Shaping a minibinder for a Ralstonia sulfur transfer protein

A phenylalanine sits in a loop on the surface of a sulfur transfer protein from Ralstonia. Beside its aromatic ring lie strands carrying small side chains, and beyond them runs a tail ending in two valines and two glycines. This patch is the target for a helical minibinder of 93 residues. All the structures and binding outcomes described here come from computation, and none has been measured.

The target sequence: MARTLRRARIARTCFAMTLNVTLNDLSLALPAGSTLADAIAFVTTTAAPQLQIAPPFAASVNGDFVPKARHAQHALRSGDRIALVQPVVGG

The starting binder: SEEEERVRRKLRYFRRAYRELRRLFRYYLRRARDKHSRRVRRYRRHFRRFRRRLRRLERSDDSDEIARLIDELDDDVLRLTFDIWVLYKELLQ

Here is the predicted structure of the unmutated complex.
Amino acid sequence: MARTLRRARIARTCFAMTLNVTLNDLSLALPAGSTLADAIAFVTTTAAPQLQIAPPFAASVNGDFVPKARHAQHALRSGDRIALVQPVVGG
Amino acid sequence: SEEEERVRRKLRYFRRAYRELRRLFRYYLRRARDKHSRRVRRYRRHFRRFRRRLRRLERSDDSDEIARLIDELDDDVLRLTFDIWVLYKELLQ
Repeated sequence: MARTLRRARIARTCFAMTLNVTLNDLSLALPAGSTLADAIAFVTTTAAPQLQIAPPFAASVNGDFVPKARHAQHALRSGDRIALVQPVVGG
Repeated sequence: SEEEERVRRKLRYFRRAYRELRRLFRYYLRRARDKHSRRVRRYRRHFRRFRRRLRRLERSDDSDEIARLIDELDDDVLRLTFDIWVLYKELLQ
């Protein structure tokens, strides 16, 4: 159990207005009420060089595929694990 | 027209995706321990739906149907991409 987990518990208390999720092994702190679409927009705007991922991509949360039409309605919770995967062919 | 060109580009993309998704799945099956798992059956269902929608797009001359099919096919490609990625992760375990 890493110091990160203890700090995450303290941070959860201090950041009642934020969510902590992972996206392709990146840790993200997002505003409370953020959706999958918000997380995707955040990383494509601010962290794209680290991810090397461009739309279109397949998205999942906690191992469950989320269709593109549902990204804006998919509410996130702290601890969610987001995976983005490039399509099998370029489009 | 620009819309006709866009539809032709989407058709080419979906045909490429069809061939690649089929190739990857055949390769997976040659190496898989369980060729009849729940995940394999799900992939087959989603792939059949994808193929059926692609054939329908190829025959359609209704602009509203074409637009719906393109949206559905885009989603099919992404869903199958995720499904094949999961299957390949199993091979590595």

At the start, the binder's third helix lays L78, R79 and F82 against that phenylalanine, F65, while its first helix meets the target's tail from V88 to G91. Each candidate mutates the parent, meaning the best binder so far.

With the mutation F82W, predicted affinity is higher. The binder's phenylalanine, on the third helix, rests against the target's S60, G63 and F65. Tryptophan keeps those contacts and also reaches the target's strand residues A83 and V85, so its larger ring probably helps by covering more nonpolar surface. This candidate becomes the parent.

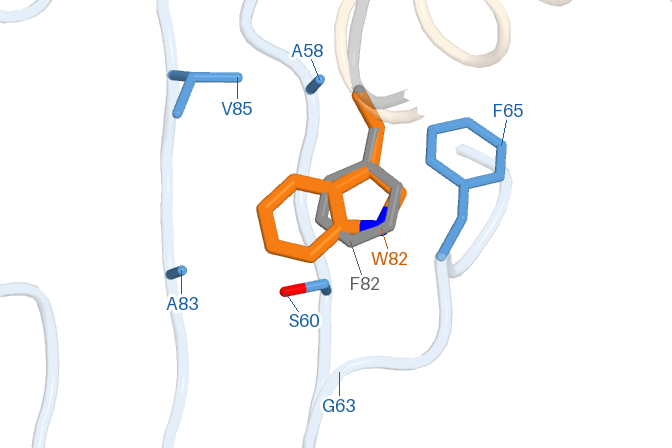
F82W, with the old side chain in gray, the new one in orange, and target residues including S60, F65, A83 and V85 in blue. These views use one predicted model apiece and draw its polar contacts as dashes; the description keeps to bonds found in a majority of the models.

D75E and T81S together make a far better predicted binder. The aspartate only grazes the target, whereas glutamate, one carbon longer, settles against its P67 and K68 and hydrogen-bonds to the backbone of K68 and A69. Further along the third helix, serine keeps threonine's hydrogen bond to the backbone of target V88 while giving up contact with A58. A carboxylate is a good partner for backbone NH groups, which makes the added reach a likely explanation, though neither mutation is tested alone. Both are carried forward.

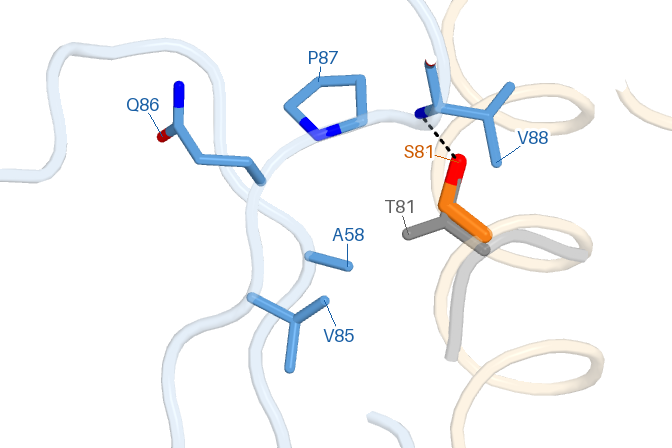
T81S beside target residues A58, P87 and V88.

The candidate with E75N and L78F ranks far worse. Asparagine, shorter and uncharged, loses the backbone hydrogen bonds that glutamate makes. Phenylalanine retains leucine's target neighbors, F57, A58, F65 and P87, and adds P56, but the binder's E20 and L24 lose contacts with the tail. The bulkier ring may be shifting the binder on the site.

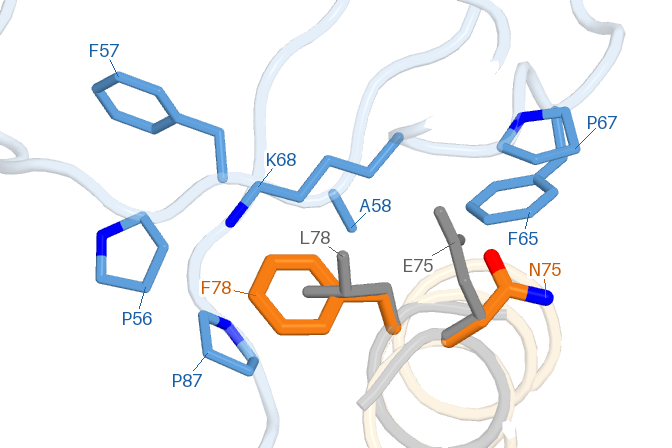
L78F and E75N among target residues F57, F65, P67, K68 and P87.

Pairing L24H with R79L lowers predicted affinity. Histidine on the first helix still touches the target's V88, and leucine on the third still touches its F65. With the same partners before and after, the contacts do not explain the drop. The parent stays.

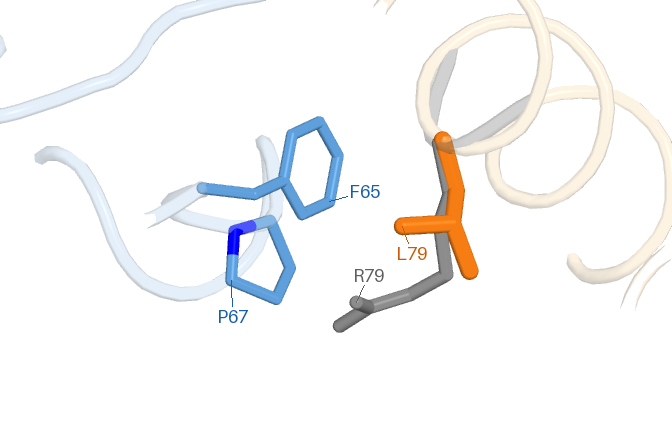
R79L next to the target's F65 and P67.

Y13I and R16L, both on the first helix, are predicted to be harmful as a pair. Tyrosine lies along the target's V89, G90 and G91, while isoleucine merely brushes V89. Leucine cannot replace arginine's hydrogen bond to the backbone of target G90, and the binder's E20 also slips off V89. Glycines offer only backbone, which plausibly suits a flat ring and a long hydrogen-bond donor better than branched hydrocarbons.

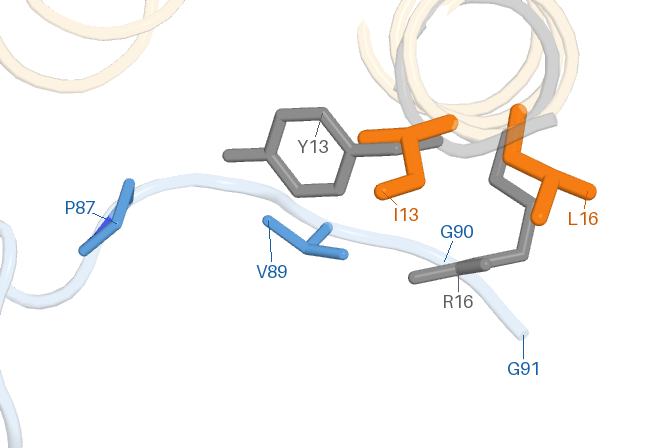
Y13I and R16L alongside the target's V89, G90 and G91.

Combining Y13I, E75T, S81M and W82N gives a far poorer predicted binder. It cannot be placed reliably on the target, so its new contacts are unknown. The mutations remove aromatic rings that cover the target's tail and F65, along with the glutamate and serine that bond to its backbone. Losing these together may leave too little to hold the binder in place.

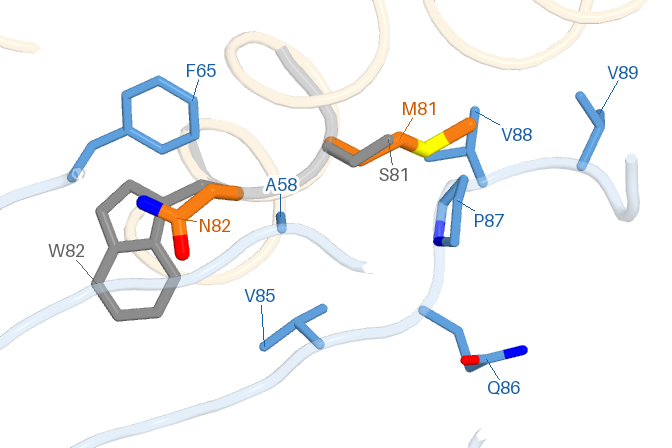
W82N and S81M laid onto the parent's pose, near target residues F65, V85, P87 and V88.

For E20Q, E75K and R79I, predicted affinity is much lower, and again no dependable binding arrangement emerges. In the parent, E20 touches the target's tail valines and R79 touches its F65. Lysine at binder position 75 cannot accept hydrogen bonds as glutamate does, and it would bring a positive charge near the target's K68. That makes it a reasonable suspect, although the other mutations may contribute.

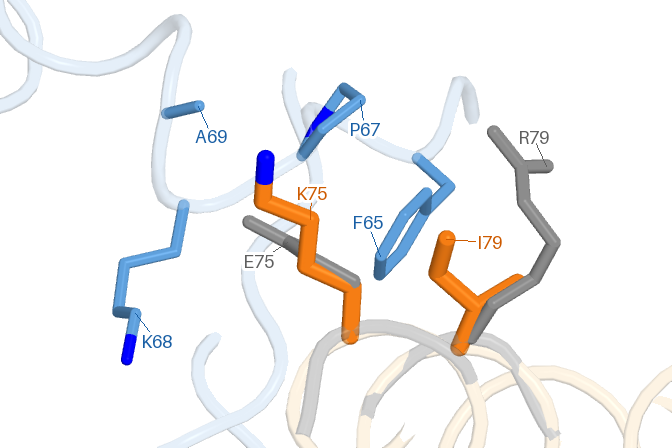
E75K and R79I superimposed on the parent's pose, with target residues F65, P67, K68 and A69.

A candidate carrying L21S, W82F, K89Q and L92R ranks better. Serine largely withdraws from the target's V88, the restored phenylalanine gives up its A83 and V85, and binder positions 89 and 92 have no lasting contact before or after. Elsewhere, the binder's L78 gains target P56 and its I84 gains target V88, while the hydrogen bonds to target G90 and A69 disappear.

Since tryptophan beats phenylalanine when tested alone, the reversion need not be the helpful part. The gain may come from a small resettling of the whole interface. All four mutations enter the parent.

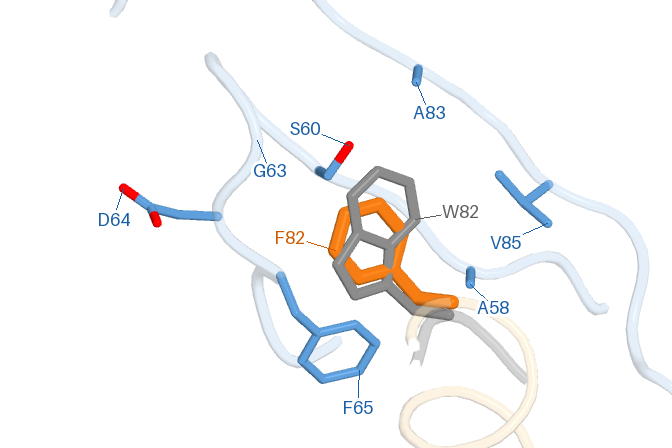
W82F with target residues S60, G63, F65, A83 and V85.

V7A is predicted to be harmless, ranking about level with the parent. Neither valine nor alanine at this early position in the first helix holds a contact with the target, which fits the lack of effect. The parent keeps its valine.

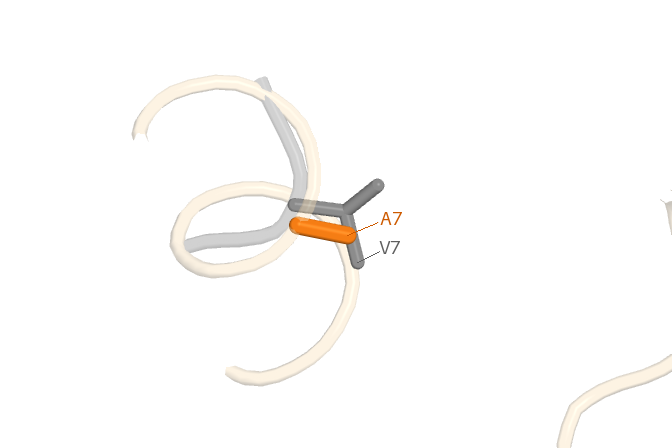
V7A, with no target residue near enough to be drawn.

Y13L, A17F, F82L and W85I together send predicted affinity sharply lower. The new phenylalanine at 17 reaches the target's V88 and V89, but each aromatic residue that is replaced gives something up. Binder position 13 loses target V89, position 82 loses G63, and position 85 trades A83 for V88. The binder's E75 also loses its hydrogen bond to target K68. Smaller branched side chains seem to cover this surface less well than rings, though the causes cannot be separated.

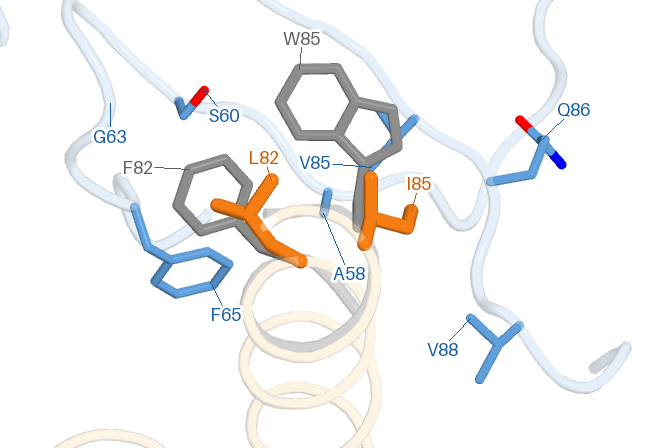
F82L and W85I facing target residues S60, G63, F65, V85 and V88.

With E75D, L78V and I84L, the design ranks far worse. Aspartate has no stable hold on the target, valine no longer reaches its P56, and leucine at 84 only skims its V88. The binder's F82 loses target G63 as well. All three swaps look conservative, yet each loosens a contact, suggesting that length and branching matter along the third helix.

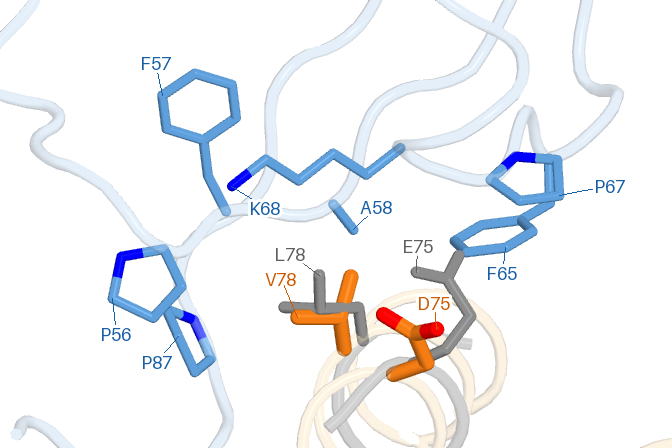
L78V and E75D near target residues P56, F57, F65, P67 and K68.

S21L with L78Y yields a poorer predicted binder. Leucine regains the target's V88, and tyrosine extends to its K68 and P87. The binder's D74 even forms a salt bridge with target K68, and its E75 recovers the hydrogen bond to A69. Against that, binder F82 loses target G63 and binder I84 loses target V88. Gains at one end of the site may be coming at the cost of fit further along the helix.

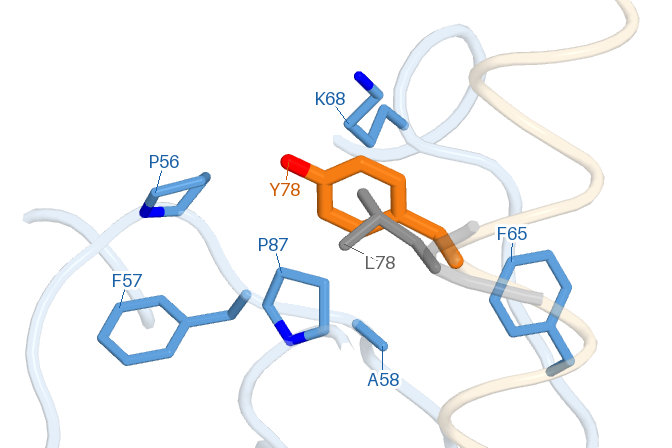
L78Y surrounded by target residues P56, F57, A58, F65, K68 and P87.

The combination of K35P, L80V and Y88K is predicted to be helpful. Position 35 is in a binder loop and the others are on the third helix. None makes sustained contact with the target before or after, so the interface offers no explanation. Proline might stiffen the loop, or the helix mutations might adjust the binder's own fold, but these are guesses. This candidate is the new parent.

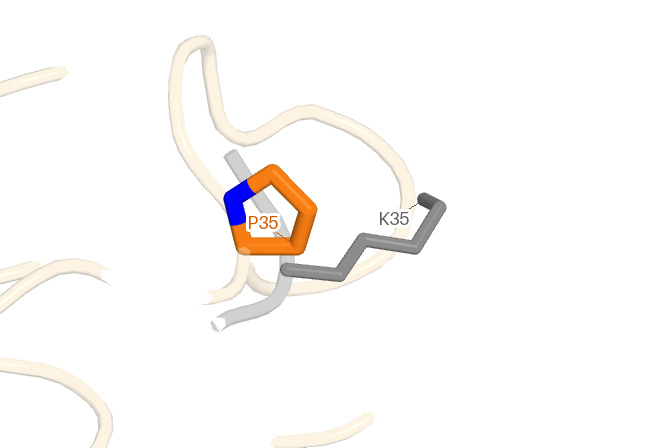
K35P in a binder loop, with no target residue close enough to show.

Predicted affinity falls with L24F, E75D and I84L. Phenylalanine at 24 loses the target's V88, although leucine at 84 keeps it. Aspartate still touches the target's F65 and P67 but lacks the hydrogen bond to K68, again consistent with its being too short. The binder's E20 and W85 also lose target V88 and A83, respectively.

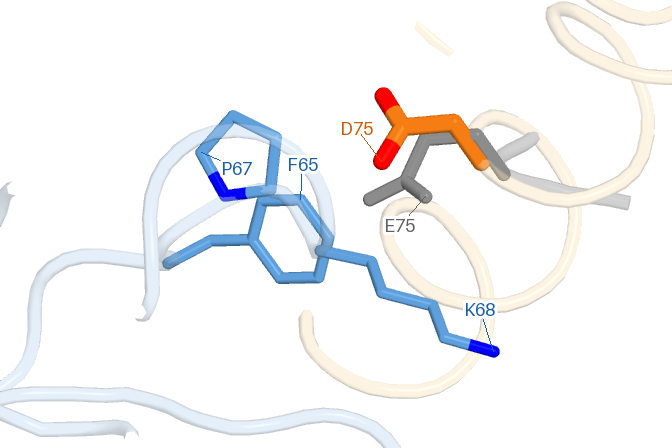
E75D beside target residues F65, P67 and K68.

V77I, L78P and F82L are predicted to be very harmful together. Isoleucine at 77 stays at the fringe of the interface, and leucine at 82 exchanges the target's G63 for A58, A59 and V85. Proline at 78 loses target P56, F57 and P87, and the binder's I84 comes away from V88. Proline also lacks the backbone NH that a helix relies on, so it may distort the main binding helix.

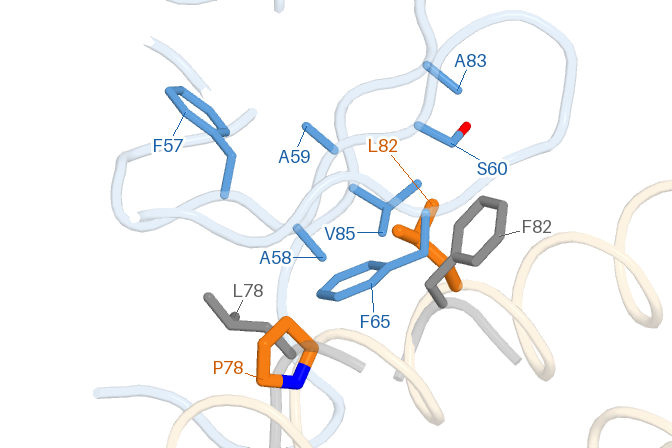
F82L and L78P against target residues F57, A58, S60, F65 and V85.

The candidate with A17I and L78Y ranks much worse. Isoleucine makes fuller contact with the target's V88 and V89 than alanine does, and tyrosine touches the same target residues as leucine. Meanwhile, binder Y13 loses target G91 and binder F82 loses target G63. The extra bulk may prop the surfaces apart, and the parent is retained.

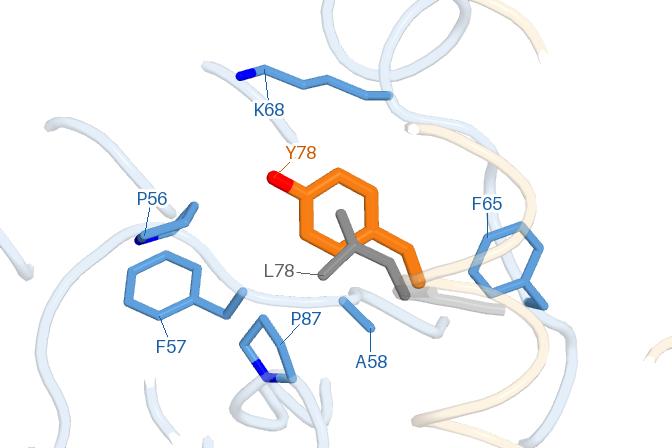
L78Y with the target's P56, F57, A58, F65, K68 and P87.

The best design overall is therefore the one that adds K35P, L80V and Y88K. It also carries L21S, D75E, T81S, K89Q and L92R, with position 82 back at phenylalanine. It ranks far better than the starting binder, and its interface is predicted with confidence.

Its sequence: SEEEERVRRKLRYFRRAYRESRRLFRYYLRRARDPHSRRVRRYRRHFRRFRRRLRRLERSDDSDEIARLIDELDEDVLRVSFDIWVLKQELRQ

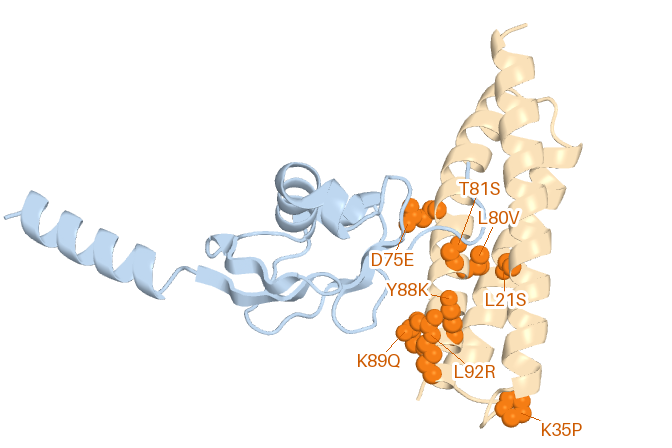
The whole final complex, with the target in pale blue, the binder in pale orange, and side chains that differ from the start as orange spheres.

The predictions favor a binder that fits a helix closely around the target's F65 and hydrogen-bonds to backbone on either side. On that helix, they favor glutamate at 75 to reach the backbone of target K68, leucine at 78 to sit among F57, A58 and F65, and a small hydroxyl side chain at 81 for the backbone of V88. Aromatic rings at binder positions 82 and 85 cover the neighboring strands. Tryptophan wins the only direct comparison at 82, although phenylalanine serves in the best design. Along the target's tail, the favored arrangement has the binder's Y13 and R16 at the glycines and its E20, L24 and I84 at the valines.

The predictions disfavor shortening or reversing the charge of the binder's E75, replacing its L78 with a ring, valine or proline, enlarging its A17, and stripping the rings from positions 13, 82 and 85. Most of these lessons come from mutations made in groups, so they are firmest at 75 and 78, where the pattern recurs in different combinations.